# A helical minibinder against a Selenomonas rhodanese domain-containing protein

The target is a rhodanese domain-containing protein from Selenomonas.

Target sequence: MNLLRIPILLLLILLNFNATSAEQSQQKEQVEYSFITLKEYLNAPDAVQVIDVRSEQSRERNKKEVAGEIWINPYKKKPLDDFIAQQDKSKAYMIFCSCPDDGYSIRAAQILFQNGFTNVKVLKDAAKHIEKGRLPMVDMKGEKA

Starting binder sequence: MIEKIEKVKKKLKKLEYALEDYSIAYAVNEENPNDPYYSILVEIYKNGLERQYKEFIEALKEL

Predicted complex (target, then binder):
Amino acid sequence: MNLLRIPILLLLILLNFNATSAEQSQQKEQVEYSFITLKEYLNAPDAVQVIDVRSEQSRERNKKEVAGEIWINPYKKKPLDDFIAQQDKSKAYMIFCSCPDDGYSIRAAQILFQNGFTNVKVLKDAAKHIEKGRLPMVDMKGEKA
Amino acid sequence: MIEKIEKVKKKLKKLEYALEDYSIAYAVNEENPNDPYYSILVEIYKNGLERQYKEFIEALKEL
Repeated sequence: MNLLRIPILLLLILLNFNATSAEQSQQKEQVEYSFITLKEYLNAPDAVQVIDVRSEQSRERNKKEVAGEIWINPYKKKPLDDFIAQQDKSKAYMIFCSCPDDGYSIRAAQILFQNGFTNVKVLKDAAKHIEKGRLPMVDMKGEKA
Repeated sequence: MIEKIEKVKKKLKKLEYALEDYSIAYAVNEENPNDPYYSILVEIYKNGLERQYKEFIEALKEL
């Protein structure tokens, strides 16, 4: 068995499972969250604490971060749990990812609302803004463990 | 034609990235089989991979 055959088979399996999972998830998991546009963020960037929920791999591909951001690695539950335990839940937050359709940003926002956060917004279309160089970012200084 | 080929190359790279992200989500879920945080994470990255696959195929059809 080689590497190329495994990915192709996995993709076909994913296509076969799509309709069942997507329909159920869509109806059950709607929790109130809101979007913020890039324009709204740029009007008052200091009004929110920026939360970066991009994967480690995505950050390494881009090599940039938002100045003053808090990074939460999505592949580890503990960083999110620590954030929930330590942060001011009434403060204003903006979450962004580089994932399609803001997918994990939305999930992270839902988890924060479920845990008592009251002012959390998702940056709409963040992946496109990052790709087009429209989100203000700085060079990464290297990740801290 | 050149513009369409460059679009296909971009969509292929995004598909490769989505596959990498999904594969890692799948692996961490295998390590944590009883925690719905990870199974939902897999679902999110699976949906993203399927979006990128569809967009790649659409770009190919424009050639």

Every structure and effect described here is a computational prediction, and none has been confirmed by experiment.

## Helix 2 and the target's Tyr104 region

Basically, p.Ile44Arg pushes predicted binding sharply downward. Ile44, in binder helix 2, lies against target Gly103, Tyr104 and Arg107. Arginine keeps only Gly103, adding a hydrogen bond to its backbone. The likely costs are lost nonpolar packing and a positive charge placed near target Arg107. The starting design remains the parent sequence.

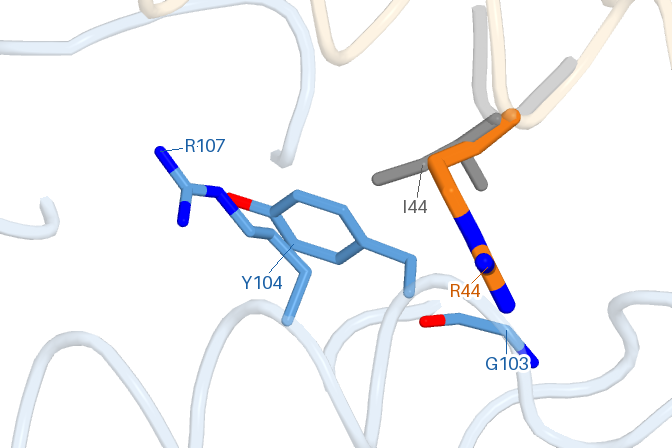
The p.Ile44Arg site with target Gly103, Tyr104 and Arg107; in close-ups the old side chain is gray, the new one orange and target residues blue. Here and below, any dashes link polar atoms that lie close in one sampled model; the text goes by what most predictions agree on, which may be fewer bonds.

The next candidate carries p.Tyr37Trp, and its predicted affinity falls relative to the parent sequence. Binder Tyr37, also in helix 2, hydrogen-bonds to target Tyr104 and the Pro74 backbone while resting on Lys77, Tyr104 and Ile111. Tryptophan keeps Pro74 and Ile111 but trades Lys77 and Tyr104 for Leu80. The binder shifts, and its Asp21 loses hydrogen bonding with target Tyr75. The larger ring probably cannot fit without displacing its neighbours.

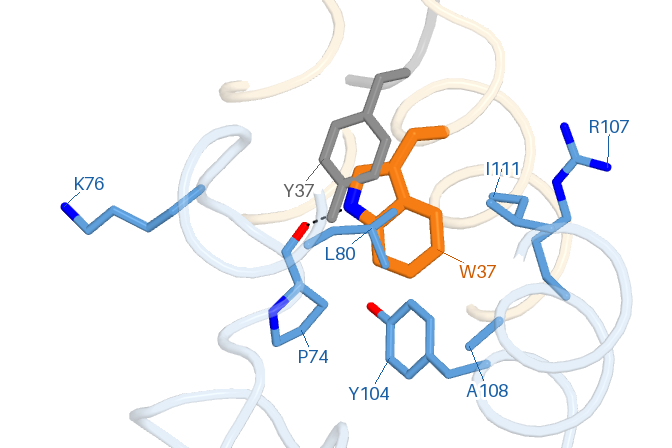
The p.Tyr37Trp site with target Pro74, Leu80, Tyr104 and Ile111.

## Contacts with target Arg61, Lys77 and Arg107

The change is p.Tyr17Trp with p.Lys46Gly and p.Glu50Tyr, and the modelled hold on the target is neither tighter nor looser. At position 17 in helix 1, either aromatic ring can lie against target Arg61. Binder positions 46 and 50 make no lasting contact before or after.

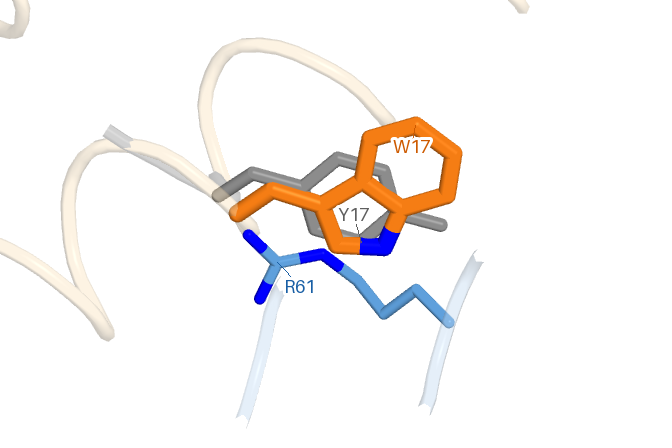
The p.Tyr17Trp site with target Arg61.

Introducing p.Tyr22Val, p.Tyr38Gln and p.Lys46Ala decreases predicted affinity. Of these binder positions, only 38 engages the target: tyrosine lies against Lys77 and hydrogen-bonds to its backbone, whereas glutamine turns to Pro74 and Tyr75. The pose moves, breaking the salt bridge from binder Asp35 to target Lys77 and the hydrogen bonding from Asp21 to target Tyr75. Position 38 is the natural suspect, though the other mutations could affect the binder's fold.

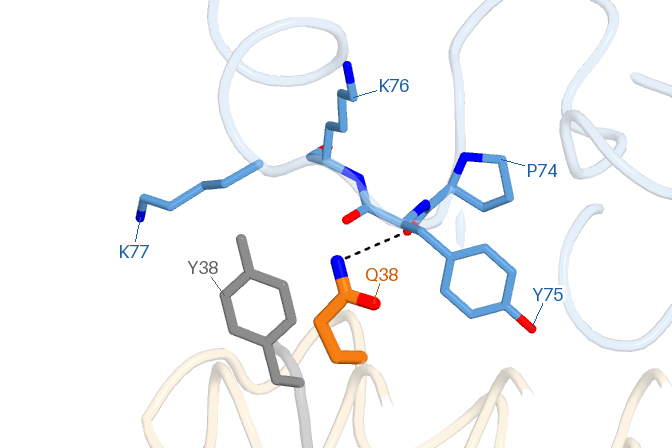
The p.Tyr38Gln site with target Pro74, Tyr75, Lys76 and Lys77.

The p.Ile40Asp change is predicted to be neutral for binding. This helix 2 position swaps packing on target Arg107 for a salt bridge with it. Charged groups must shed water to pair, which may explain the even trade. None of the mutations so far is carried forward.

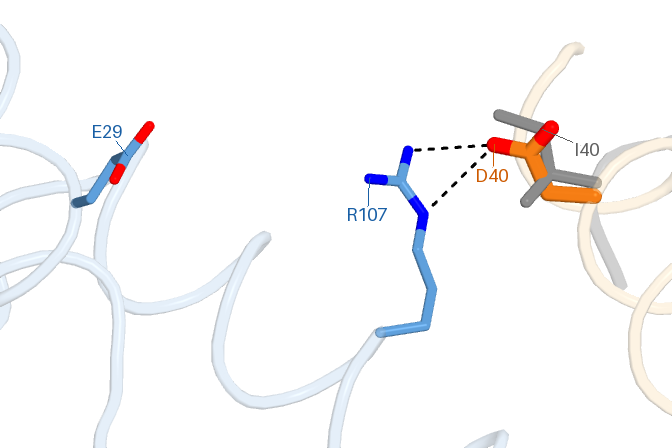
The p.Ile40Asp site with target Glu29 and Arg107.

## Around target Glu131 and the Pro100 loop

For p.Lys14His, p.Ala27Lys and p.Gln52Arg together, the predicted binding outlook is positive. In helix 1, histidine gives up the salt bridge that Lys14 makes with target Glu131, and position 27 stays clear of the target. In helix 2, Arg52 rests on target Pro100, as glutamine does. These contacts do not explain the gain, and no single mutation can take credit. This candidate becomes the parent sequence.

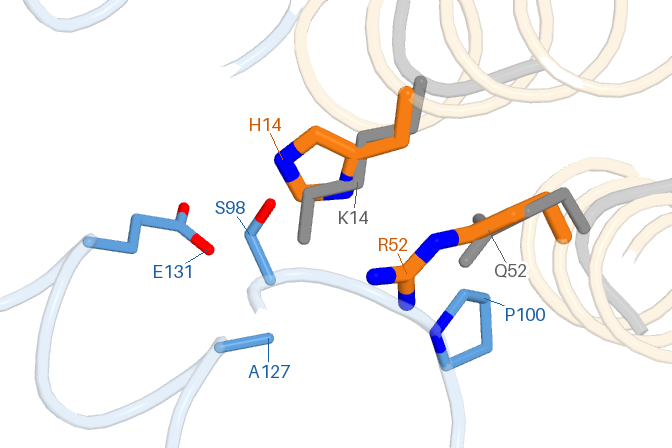
The p.Gln52Arg and p.Lys14His sites with target Ser98, Pro100, Ala127 and Glu131.

Basically, p.Arg51Ile pushes predicted binding upward. Binder Arg51 lies on target Pro100 and forms a salt bridge with Asp101. Isoleucine packs against both, and binder Tyr45 now reaches target Cys99. A compact nonpolar side chain seems to suit this proline-containing loop better than a long, flexible charged one. The mutation joins the parent sequence.

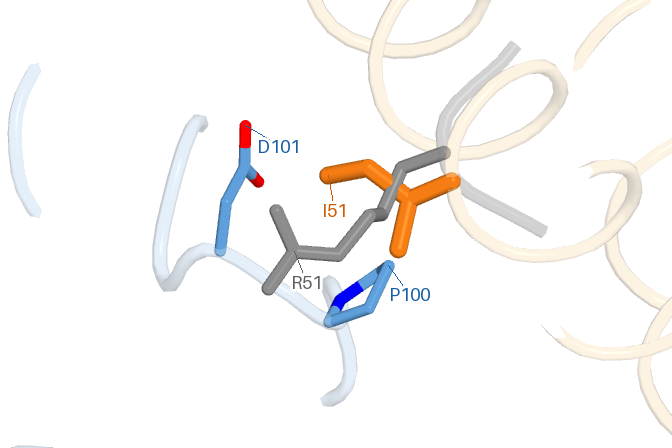
The p.Arg51Ile site with target Pro100 and Asp101.

## Helix 1 and the margins of the interface

A candidate with p.Leu15Phe, p.Ile24Glu and p.Gly48Ser matches the parent sequence in predicted affinity. Binder position 15 has no stable contact either way. Glu24 keeps isoleucine's contact with target Tyr75 but loses Gln57, while Ser48 settles on target Pro100, which glycine only grazes. Small gains and losses may cancel.

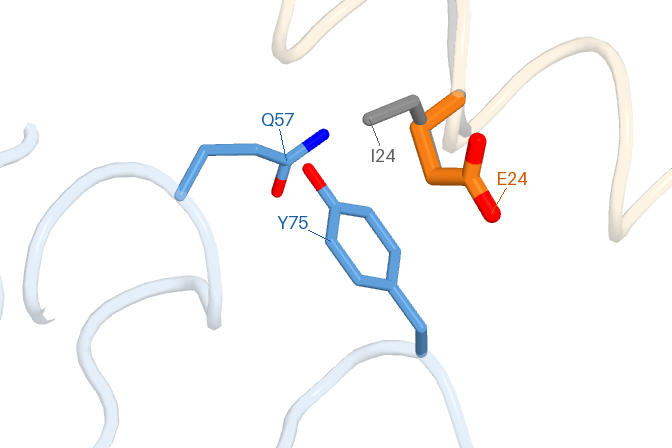
The p.Ile24Glu site with target Gln57 and Tyr75.

With p.Tyr17Asn, the computed hold on the target neither tightens nor loosens. Asparagine still meets target Arg61, so this binder position apparently does not need an aromatic ring.

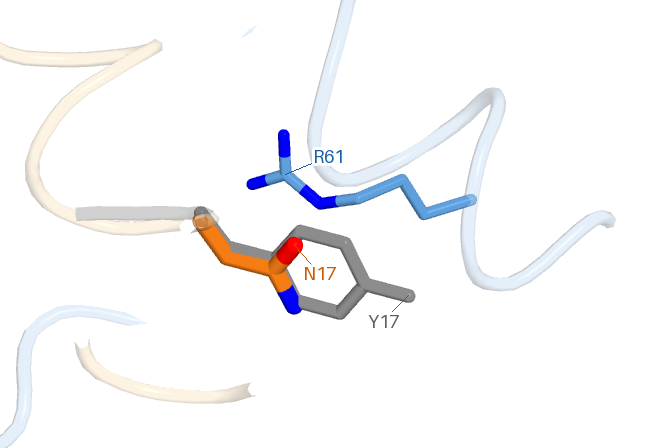
The p.Tyr17Asn site with target Arg61.

Introducing p.Ser39Ile leaves predicted affinity essentially unchanged. Neither side chain at this helix 2 position engages the target. Binder Ala25 and Val28 pick up target Tyr75 while Tyr45 loses target Cys99, with no net effect.

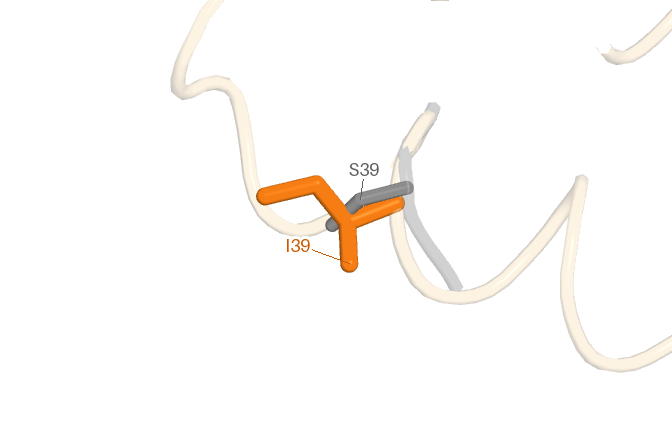
The p.Ser39Ile site, with no target residue close enough to be drawn.

## Helix 2 across target Pro74 to Arg107

The combination of p.Glu20Trp, p.Leu41Phe and p.Ile44Leu is predicted to hurt binding. In helix 1, Trp20 still touches target Gln57 but cannot replace glutamate's salt bridge with Arg61. Phe41 retains target Pro74, Tyr75 and Tyr104, and Leu44 retains Gly103, Tyr104 and Arg107. However, binder Tyr45 loses target Tyr75 and Cys99, and the backbone hydrogen bond between binder Asp21 and Tyr75 disappears. Either the missing charge or the reshaped packing could be responsible.

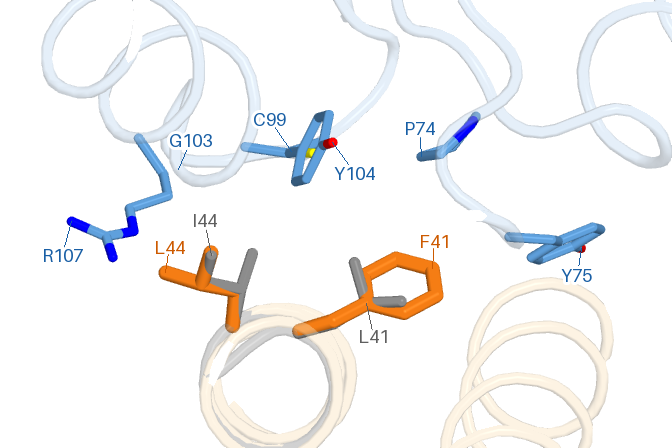
The p.Ile44Leu and p.Leu41Phe sites with target Pro74, Tyr75, Gly103, Tyr104 and Arg107.

For p.Ser23Ala, p.Ile40Asp and p.Tyr53Lys, the predicted outlook is neutral. Binder Asp40 again replaces packing on target Arg107 with a salt bridge, and positions 23 and 53 stay off the interface.

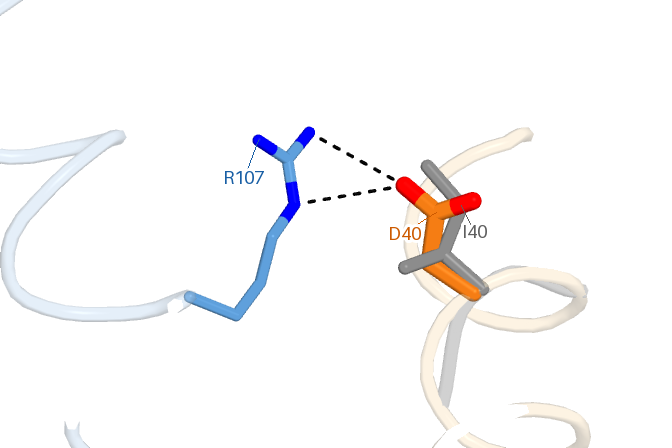
The p.Ile40Asp site with target Arg107.

Basically, p.Tyr37Ile, p.Tyr38Trp and p.Leu41Tyr together push predicted binding far downward. Binder Ile37 makes none of tyrosine's contacts, and Trp38 leaves target Lys77 for Tyr104. Tyr41 abandons target Pro74 and Tyr75 and hydrogen-bonds to the backbone at Pro100 and Gly103. The binder shifts, and its Asp35 salt bridge with target Lys77 breaks. The new hydrogen bonds apparently cannot make up for dislodging this face of helix 2.

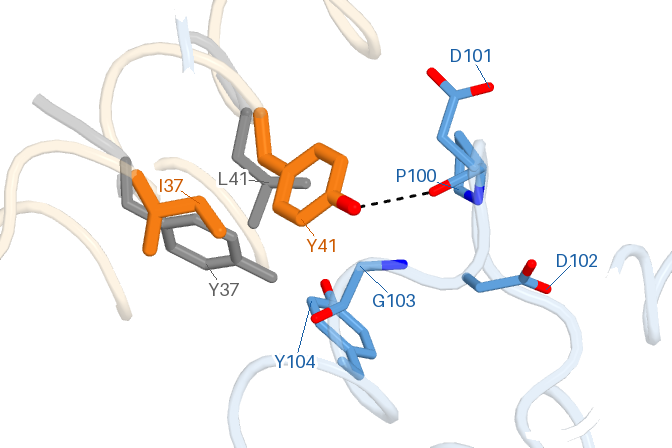
The p.Tyr37Ile and p.Leu41Tyr sites, with the old binder laid onto the new pose, beside target Pro100, Gly103 and Tyr104.

A candidate carrying p.Ile40Asp alone matches the current parent sequence in predicted affinity. Once more, pairing with target Arg107 seems worth about as much as packing against it.

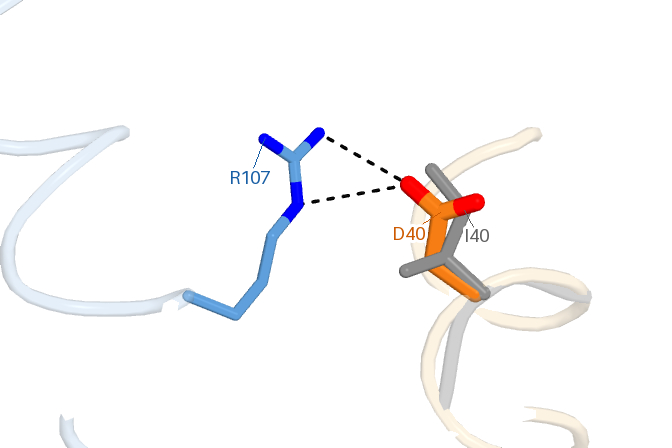
The p.Ile40Asp side chains next to target Arg107.

The change is p.Tyr37Leu, and the modelled hold is about as tight as before. Leucine keeps only the packing on target Lys77, and binder Asp35 loses its salt bridge there. Meanwhile binder Tyr38 moves from Lys77 to target Tyr75, and Val28 also reaches that ring, perhaps compensating. Tyr37's hydrogen bonds therefore look dispensable, supporting the idea that tryptophan's difficulty is its bulk.

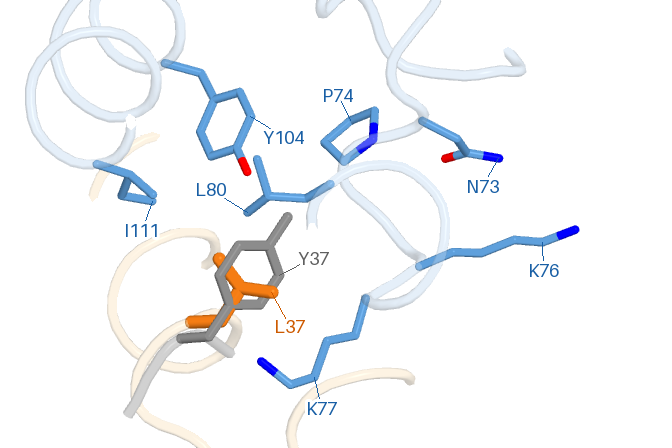
The p.Tyr37Leu site with target Pro74, Lys76, Lys77, Tyr104 and Ile111.

Introducing p.Ala25Gln, p.Tyr38Glu and p.Leu41Ala greatly decreases predicted affinity. Binder Gln25 gains packing on target Tyr75, but Glu38 only skims Tyr75, Lys76 and Lys77. Ala41 is too short to cover target Pro74 and Tyr75 and scarcely reaches Tyr104. Binder Asp21, Asp35 and Tyr37 each lose a polar contact too. Hollowing out the centre of the interface is the likely cause, though the mutations cannot be separated.

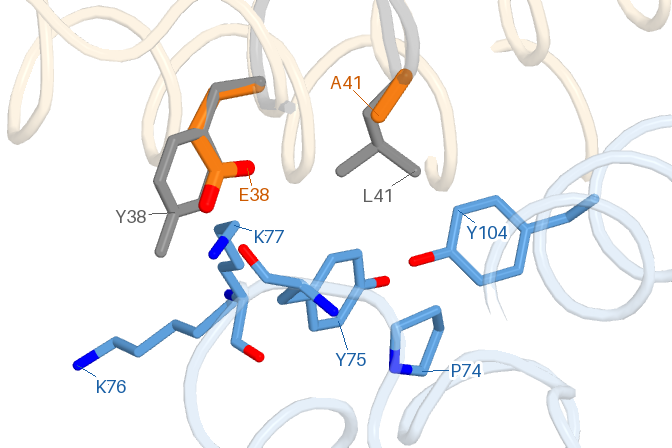
The p.Tyr38Glu and p.Leu41Ala sites with target Pro74, Tyr75, Lys76, Lys77 and Tyr104.

## Helix 1 from target Glu131 to Gln57

The p.Lys10Tyr change is computed to be neutral for binding. Binder Lys10 pairs with target Glu131 but sits near the like-charged Lys132. Tyrosine avoids that repulsion and both hydrogen-bonds to and packs on Glu131, which binder His14 and Arg52 now also engage. The added contacts may simply offset the lost lysine salt bridge.

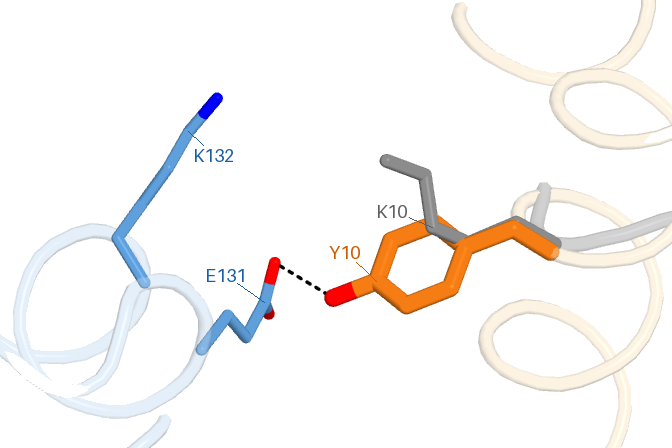
The p.Lys10Tyr site with target Glu131 and Lys132.

For p.Tyr17Asn, p.Ile24Glu and p.Ile51Val, the predicted outlook is neutral. Binder Asn17 keeps target Arg61, Glu24 keeps Tyr75 without Gln57, and Val51 keeps Pro100 without Asp101. Valine's acceptance here fits the view that position 51 mainly needs nonpolar contact with the proline.

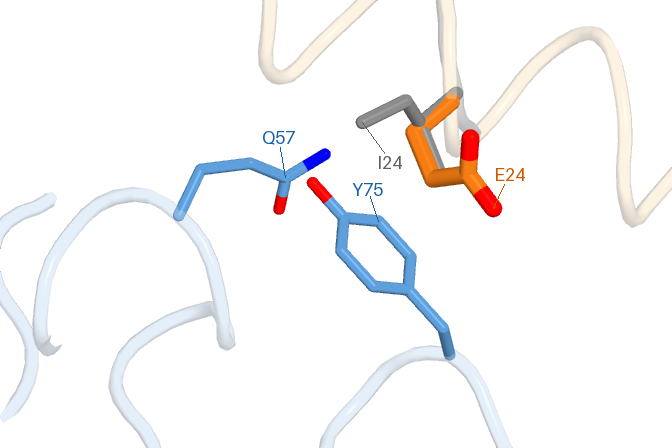
The p.Ile24Glu site with target Gln57 and Tyr75.

## What the target asks of a binder

The best design carries p.Lys14His, p.Ala27Lys, p.Arg51Ile and p.Gln52Arg. It is predicted to bind better than the starting design, and its interface is modelled with confidence.

Final binder sequence: MIEKIEKVKKKLKHLEYALEDYSIAYKVNEENPNDPYYSILVEIYKNGLEIRYKEFIEALKEL

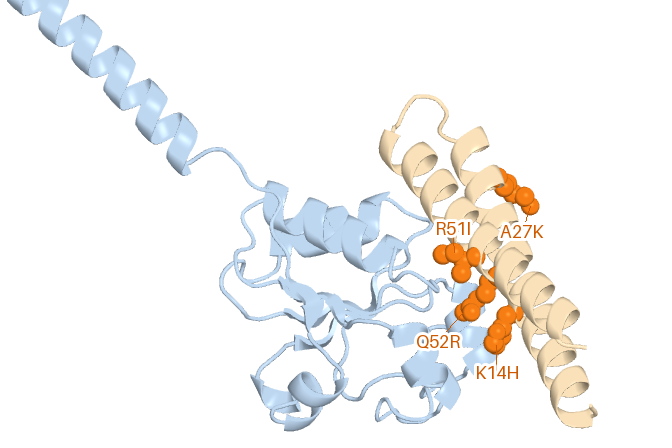
The final complex, with the target pale blue, the binder pale orange and side chains that differ from the start as orange spheres.

The predictions favor a largely nonpolar helix 2 face: binder Ile44 against target Gly103, Tyr104 and Arg107, Leu41 against Pro74, Tyr75 and Tyr104, and Tyr38 beside Lys77. The evidence for positions 38 and 41 comes only from combined mutations. Position 37 accepts tyrosine or leucine. At position 51, a branched nonpolar side chain on target Pro100 is preferred to arginine, while His14, Lys27 and Arg52 are supported only as a set.

On helix 1, the predictions favor keeping Glu20 and Asp21 beside target Arg61. Every candidate that loses the backbone hydrogen bond between binder Asp21 and target Tyr75 fares worse, although this may only signal a disturbed fit. Binder positions 10, 17, 24 and 40 tolerate quite different chemistry.

The changes to avoid, by these predictions, are arginine at binder position 44, tryptophan at 37, and combinations that remodel positions 38 or 41. A new salt bridge or hydrogen bond is not in itself a reason to expect tighter binding, especially where it comes at the expense of close packing.